User: The target is an archaeal FAS1 domain-containing protein: MENIKMLNIIEVTSKEGGFSTLLKAAKVAGLVDTLSNDGPFTLFAPTDDAFSKIPSETLKELLNEPEKLKKILEFHVVKGKIMTSAAKDMTEPMEVETLNGKKLKLDPFKHLINDEAQFVKPDVEADNGVIHIIDTVLMPS
The starting antibody Fv is: VH: QVQLQQSGGGSVKPGGSLKLSCSASGFTFSKYEMSWVRQTPEKRLEWVASMTSKGYTSYPDTVKGRFTISRDTVKNIVYLQMSSLRSEDTAMYYCVRREYPDDYWGQGTTVTVSS VL: DVLLTQTPLSLPVSLGEQASISCRSSQSLYKYFGINVLEWYLQKPGQSPKLLIYKASDRASGVPDRFSGSGSGTDFTLKISRVEAEDLGIYYCFQSLGGRPTFGGGTKLEIK

Modelled complex:
Amino acid sequence: MENIKMLNIIEVTSKEGGFSTLLKAAKVAGLVDTLSNDGPFTLFAPTDDAFSKIPSETLKELLNEPEKLKKILEFHVVKGKIMTSAAKDMTEPMEVETLNGKKLKLDPFKHLINDEAQFVKPDVEADNGVIHIIDTVLMPS
Amino acid sequence: QVQLQQSGGGSVKPGGSLKLSCSASGFTFSKYEMSWVRQTPEKRLEWVASMTSKGYTSYPDTVKGRFTISRDTVKNIVYLQMSSLRSEDTAMYYCVRREYPDDYWGQGTTVTVSS
Amino acid sequence: DVLLTQTPLSLPVSLGEQASISCRSSQSLYKYFGINVLEWYLQKPGQSPKLLIYKASDRASGVPDRFSGSGSGTDFTLKISRVEAEDLGIYYCFQSLGGRPTFGGGTKLEIK
């Protein structure tokens, strides 16, 4: 008897609902296959409400720039599975390297990611990693 | 060694403006959150501004729209521009480098708002 | 924002006595991460505040073990097992959830 198949990151994100902009952006950026098939990954997934904080003209421009959009989306992805339980032994915020090559700051003491986003719902598991739902789109700088 | 040297305080009438300065040395200035915390005559501590290393600013409602935090990364100075000052803004203002768990505090600068 | 309520406001003690200070938070400081994100500061006369305790119970570097923090969620306590003269000053609890920090109202520790 086999275990029930767990959904990959893309399938879990689609099933959760409220991620239409993120999924569209992942498609435009050419990241769907990577997030579906590779890993394990940690995805910091902005909601549609998070994307609505971006001026609509700016978002339209990003969706027409796949290479820039890919770098922004890769800033939301870390290799490995980082669960909130990792904070138990932390004494200071941690920096982690993203697929973009730039580092994210994880701050469980303020409940902030990169000093800008808060968790909406962390630790949503997928068969190739974990999803942390966040309220703000992370911008590499 | 980390040093935060403050200046720019003084007395001003209600409705006036004042700009506080905090000169930073001994660390990579652009990597740290900088904030301003004030201590009232009643010894209450109140956060009044912060700027993250990414440049995001935050303010409590009591000063939002009246106070602005900024920094000059060439000179390594963080500023607090205060406008529309009220008597309840009278306090000792501290510049703080926030780094969990170890914060560094400046020496304090007194601001007095009185007729 | 998170409201922190400290009691007592003034705490007179004799040297060598135990002191106990309470901090109550309007929101749980123990959420997704399994840690309590509450700090304690001491401001000695003429000085800026200095960190004593973080994560509700961990002593900062150089803080004597007569200082101990406890509590979880919304209710926290700082204890000083044997008060010494250098412990006098104002104690504040502190939190910074969402990058919006607040302080408790302070507790003045003074000699009888």
Where do they meet?

Reply: Around target Phe109, Lys110 and His111, with Ala87 and Phe119 near the light chain and Asp115 near the heavy chain. All structures and outcomes here are computed, not measured. Numbering is sequential along each chain. Antibody residues are marked heavy or light, and unmarked residues are the target's.

User: What happens with heavy E33W plus light L97N? Heavy Glu33 forms a salt bridge with Lys110, and light Leu97 rests against His111.

Reply: The calculation favors this mutant, which becomes the parent, the design to beat. Heavy Trp33 lies against Lys110 and Leu112 and hydrogen-bonds to Asp115. Light Asn97 hydrogen-bonds to His111 and Gln118, and heavy Glu99 gains a salt bridge with Lys105. These gains probably outweigh the lost bridge, though neither replacement can be credited alone.

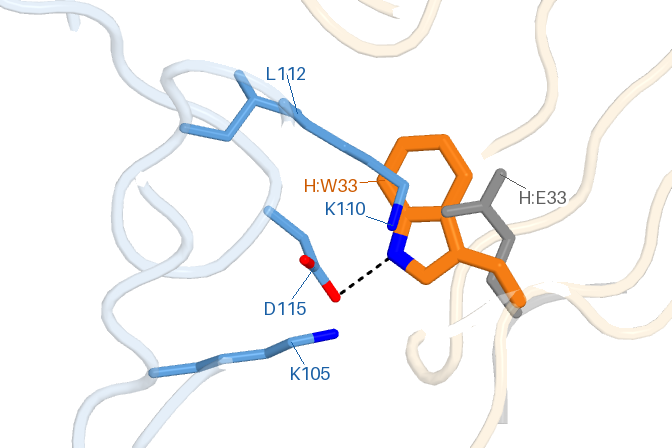
Heavy E33W near Lys110, Leu112 and Asp115, with the old side chain gray, the new one orange and target residues blue. Each close-up shows one of several predicted models, with close polar atoms joined by dashes; some don't hold up in repeat predictions, and the text doesn't count them.

User: And heavy Y100F, where the tyrosine sits against Phe109?

Reply: Predicted binding is improved, and the replacement is kept. Heavy Phe100 touches Thr91 as well as Phe109, and light Lys55 gains a hydrogen bond to the Ala87 backbone. Dropping the hydroxyl may let the ring settle without burying a polar group.

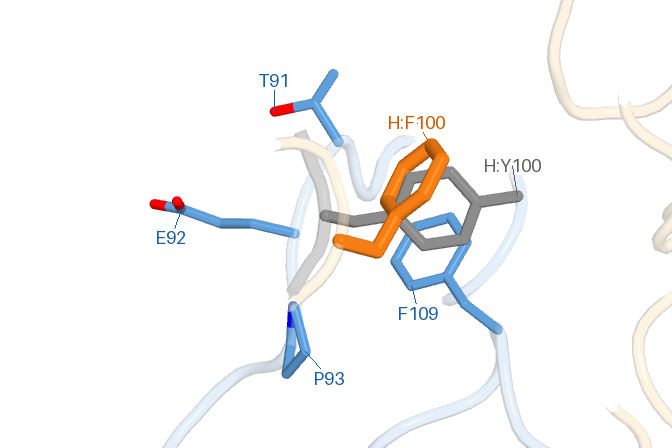
Heavy Y100F with Thr91, Glu92, Pro93 and Phe109.

User: How about heavy S53Y with light V37F and S96G? Heavy Ser53 grazes Asp115, light Val37 touches Phe109, and light Ser96 hydrogen-bonds to the Phe109 backbone.

Reply: The mutant ranks far lower and has no reliable pose. The added rings may crowd the interface, and glycine cannot make the serine's side-chain bond, but the effects are inseparable.

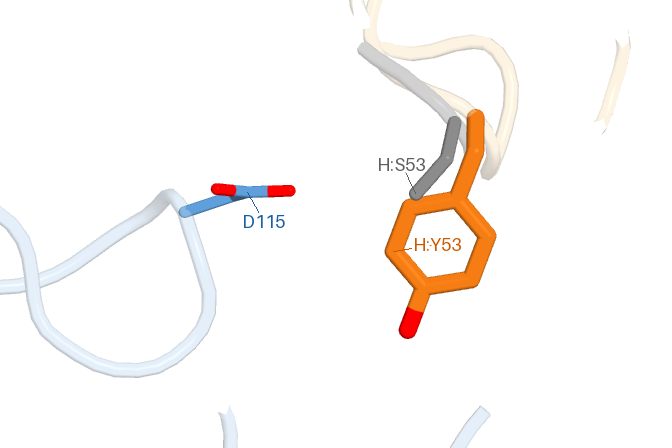
Heavy S53Y near Asp115, laid onto the parent's pose.

User: Light Gly99 only brushes Lys110 and Leu112. What does light G99K do?

Reply: It is strongly disfavored, and no dependable complex emerges. The loop may need glycine's small size or backbone freedom.

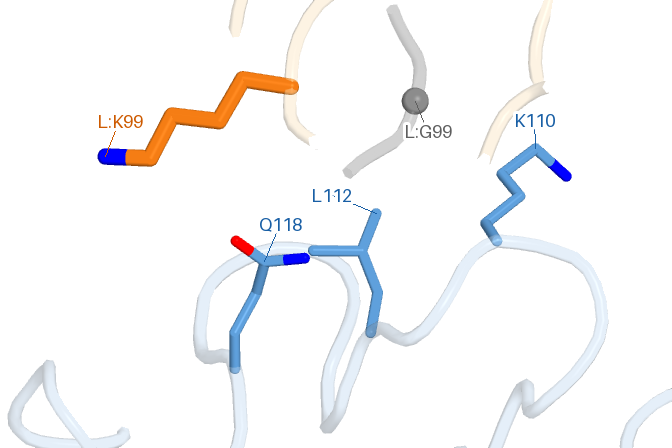
Light G99K on the parent's pose, with Lys110, Leu112 and Gln118.

User: Heavy Glu99 forms salt bridges with Lys105 and Lys110, but also lies near the like-charged Asp107. What about heavy E99Q?

Reply: Predicted binding is greatly reduced. Heavy Gln99 loses the bridges and rests on Pro93. Since the shape is nearly the same, the charge is probably what matters, with attraction to the lysines outweighing repulsion from Asp107.

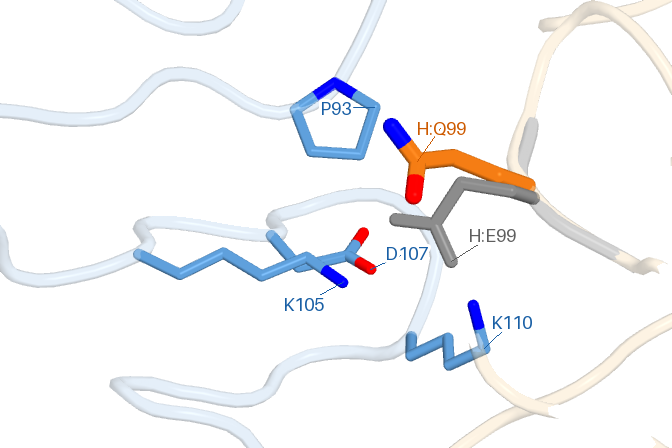
Heavy E99Q with Pro93, Lys105, Asp107 and Lys110.

User: What of light G98S with G99R? Light Gly98 makes a backbone-to-backbone hydrogen bond with Lys110, while light Gly99 skims Lys110 and Leu112.

Reply: The pair is computed to be highly unfavorable, leaving the pose uncertain. Losing light Gly99 could be enough to explain this, so the serine's effect is unknown.

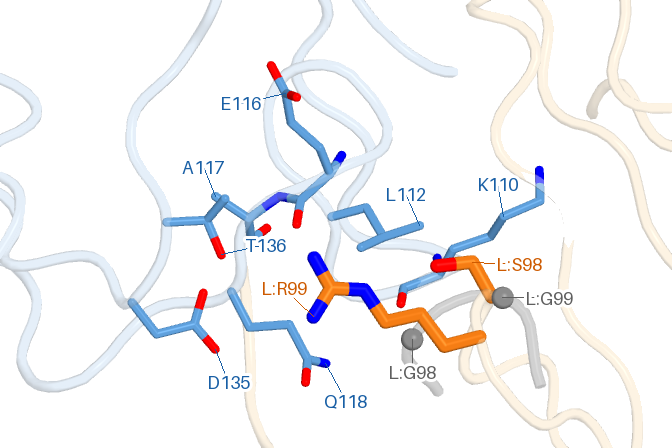
Light G98S and G99R on the parent's pose, near Lys110, Leu112 and Gln118.

User: Heavy Asp103 has no lasting contact with the target. How does heavy D103Y fare?

Reply: Predicted binding is essentially unchanged, and the parent stays. The tyrosine makes no steady contact either, which probably explains the tolerance, although hydrogen bonds from heavy Lys54 and light Ser96 drop out.

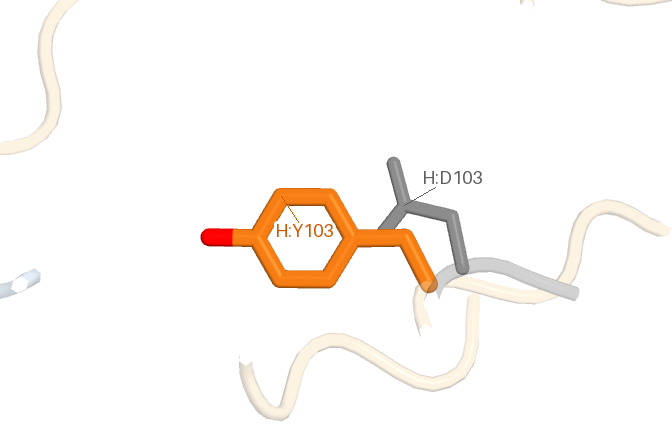
Heavy D103Y, with no target residue close enough to draw.

User: And heavy K54L and F100Y with light N97L? Heavy Lys54 hydrogen-bonds to Asn114, heavy Phe100 touches Thr91 and Phe109, and light Asn97 hydrogen-bonds to His111 and Gln118.

Reply: This mutant ranks much lower, with no trustworthy placement. It undoes two earlier replacements, and the leucines cannot form side-chain hydrogen bonds. Any of the three could contribute.

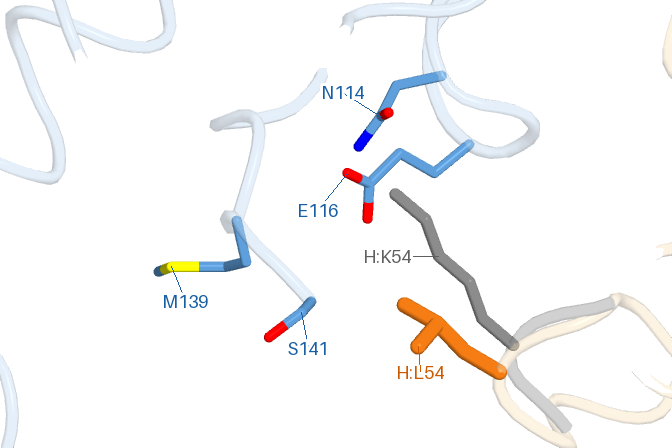
Heavy K54L on the parent's pose, with Asn114, Glu116, Met139 and Ser141.

User: What if heavy D103Y, away from the target, joins light Y32T and S96E? Light Tyr32 touches His111, Phe119 and Pro122 and hydrogen-bonds to Thr84 and Val120. Light Ser96 bonds to the Phe109 backbone.

Reply: The combination is computed to be favorable, and all three carry forward. Light Thr32 hydrogen-bonds to His111 through both backbone and side chain, while still touching Phe119 and Pro122. Light Glu96 lies against Lys110, where its charge may help, though no salt bridge appears. Light Tyr54 also comes onto Phe109. Heavy D103Y alone is neutral, so the gain probably involves one or both light replacements.

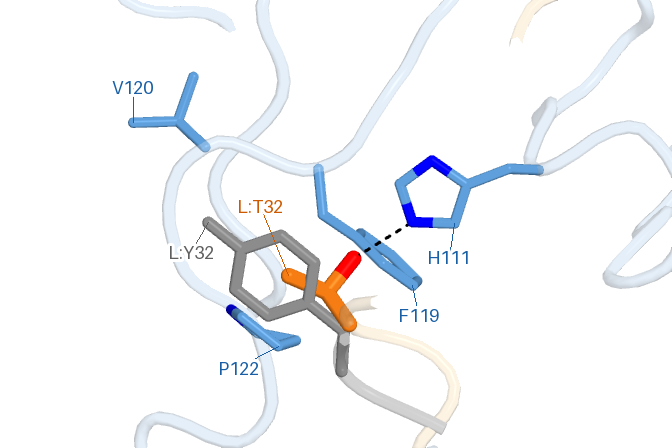
Light Y32T with His111, Phe119, Val120 and Pro122.

User: How do light F33L, K55R and G99Y do together? Light Phe33 nestles among Ala87, Asp107, Pro108, His111 and Phe119. Light Lys55 touches Phe109 and hydrogen-bonds to the backbone of Ala87, Lys88 and Met90. Light Gly99 grazes Lys110 and Leu112.

Reply: The calculation strongly disfavors them and settles on no convincing pose. Leucine may underfill the pocket and arginine may fit the backbone oxygens poorly, but replacing the glycine could suffice.

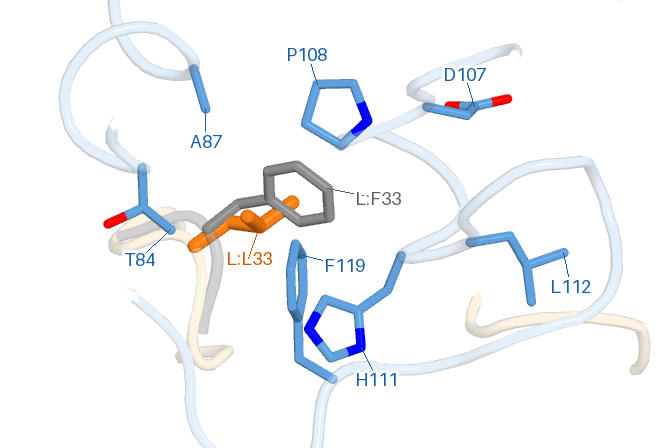
Light F33L among Ala87, Pro108, His111 and Phe119.

User: What about heavy K54P with light F33Y? Heavy Lys54 bonds to the Asn114 backbone and touches Ser141, and light Phe33 fills that pocket by Pro108.

Reply: Predicted binding is sharply reduced, and the pose is unresolved. Proline may distort the heavy loop, or the added hydroxyl may not suit a largely nonpolar pocket.

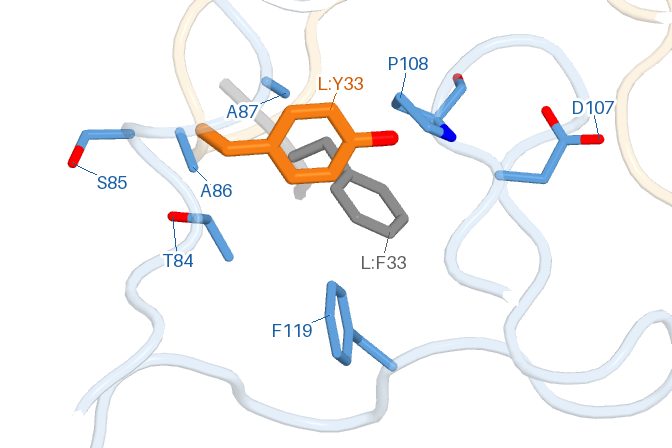
Light F33Y on the parent's pose, near Ala87, Pro108 and Phe119.

User: And heavy F100I with light G98K? Heavy Phe100 contacts Thr91 and Phe109, and light Gly98 has its backbone bond to Lys110.

Reply: The mutant ranks lower. Heavy Ile100 keeps Phe109 but loses Thr91, while light Lys98 retains the backbone bond and reaches Gln118. A flat ring may fit better than a branched chain, though the lysine could also be responsible.

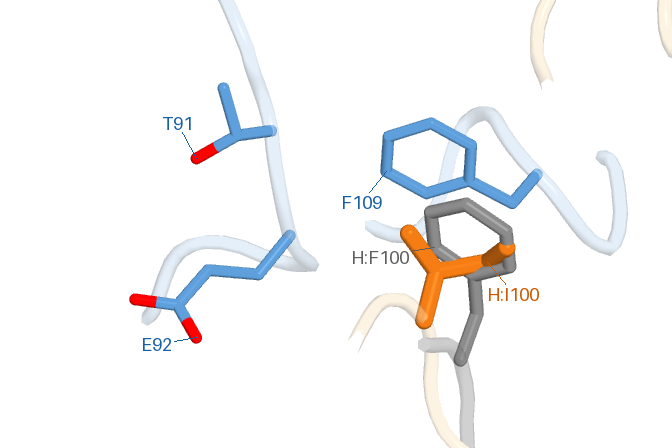
Heavy F100I with Thr91, Glu92 and Phe109.

User: What does light G99A do, at that glancing contact with Lys110 and Leu112?

Reply: It is computed to be very unfavorable. Alanine grazes the same residues, and the contacts, including a lost one between light Ile35 and Pro108, hardly explain so large a drop. Since lysine and alanine both fare badly, the loop may require a backbone shape that only glycine readily adopts.

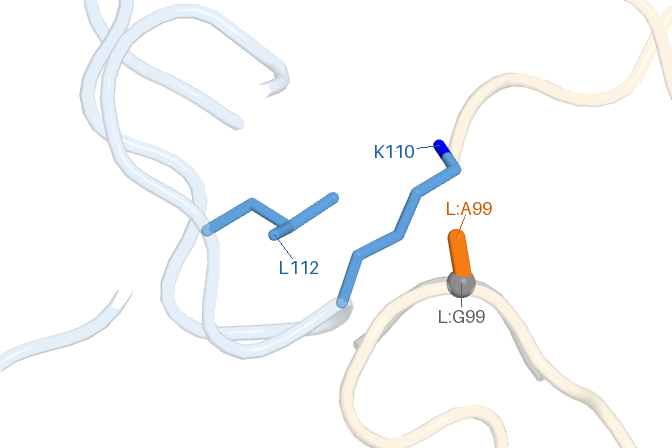
Light G99A beside Lys110 and Leu112.

User: And light F33E, replacing the ring held among Ala87, Pro108, His111 and Phe119?

Reply: It ranks far below the parent. Light Glu33 sits outside the pocket, by Thr84, Ser85 and Lys88 and near the like-charged Asp123. Light Thr32 loses its hold on His111 and Phe119. The ring probably anchors this loop in a way that a carboxylate, costly to bury, cannot.

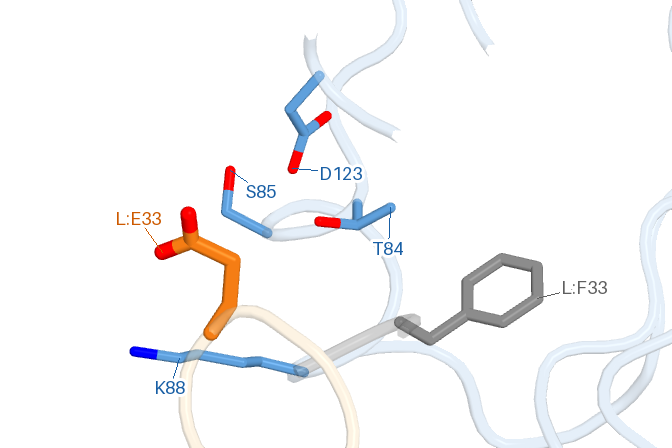
Light F33E with Thr84, Ser85, Lys88 and Asp123, the parent laid onto the new pose.

User: What about light K31R, Y54K and G98Q? Light Lys31 touches His111, light Tyr54 lies against Phe109, and light Gly98 bonds to the Lys110 backbone.

Reply: The set is heavily disfavored by the calculation. Light Gln98 keeps the backbone bond and adds a hydrogen bond to Gln118, but light Arg31 and Lys54 make no persistent contact, and light Thr32 slips off Phe119. The lost packing likely outweighs the new bond.

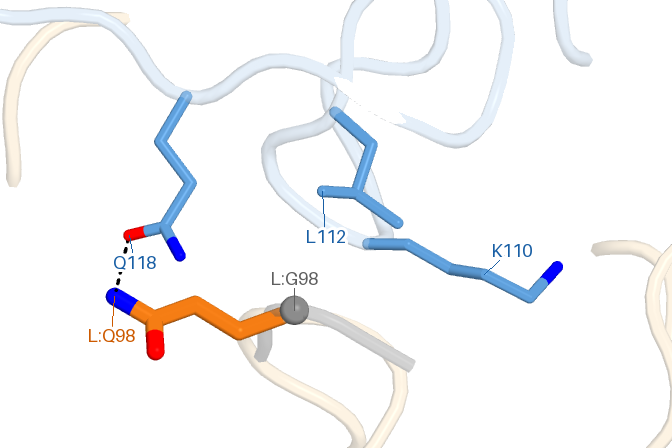
Light G98Q with Lys110, Leu112 and Gln118.

User: How does light Y54K fare alone, replacing that framework ring against Phe109?

Reply: Predicted binding is reduced, though less than with the triple replacement, suggesting that light K31R or G98Q adds a cost. Light Lys54 finds no steady partner, and light Thr32 loses contact with His111 and Phe119. The aromatic contact probably helps seat the light chain.

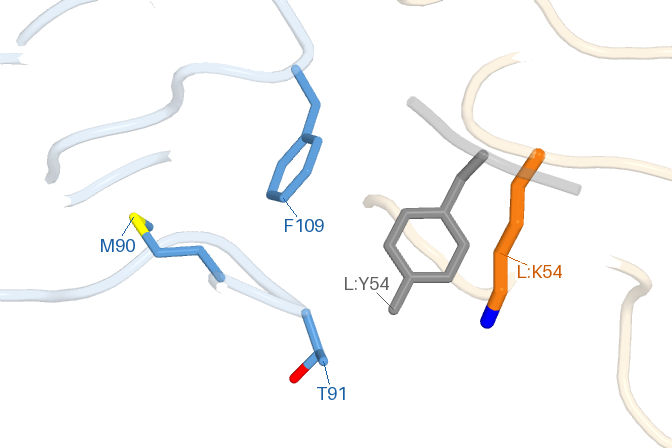
Light Y54K with Met90, Thr91 and Phe109.

User: Which design is best overall?

Reply: The one carrying heavy E33W, Y100F and D103Y with light Y32T, S96E and L97N. It ranks far higher than the start and has a confidently predicted interface.
Its sequence is: VH: QVQLQQSGGGSVKPGGSLKLSCSASGFTFSKYWMSWVRQTPEKRLEWVASMTSKGYTSYPDTVKGRFTISRDTVKNIVYLQMSSLRSEDTAMYYCVRREFPDYYWGQGTTVTVSS VL: DVLLTQTPLSLPVSLGEQASISCRSSQSLYKTFGINVLEWYLQKPGQSPKLLIYKASDRASGVPDRFSGSGSGTDFTLKISRVEAEDLGIYYCFQENGGRPTFGGGTKLEIK

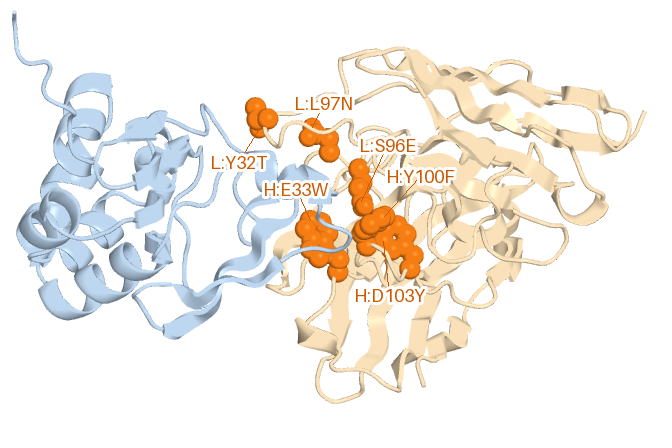
The final complex, with the target pale blue, the antibody pale orange and the changed side chains as orange spheres.

User: So what does this target want from a binder?

Reply: The predictions favor aromatic rings around Phe109, from heavy Phe100 and light Tyr54, and light Phe33 in the pocket by Ala87, Pro108 and Phe119. They favor a negative charge at heavy 99, facing Lys105 and Lys110, and glycine at light 99.

With less certainty, because these arrive in groups, they favor heavy Trp33 across Lys110, Leu112 and Asp115, small hydrogen-bonding side chains at light 32 and 97 for His111, and light Glu96 beside Lys110. Heavy 103 accepts either aspartate or tyrosine.

They disfavor neutralizing heavy Glu99, swapping light Phe33 or Tyr54 for a charged residue, and adding even a methyl group at light 99.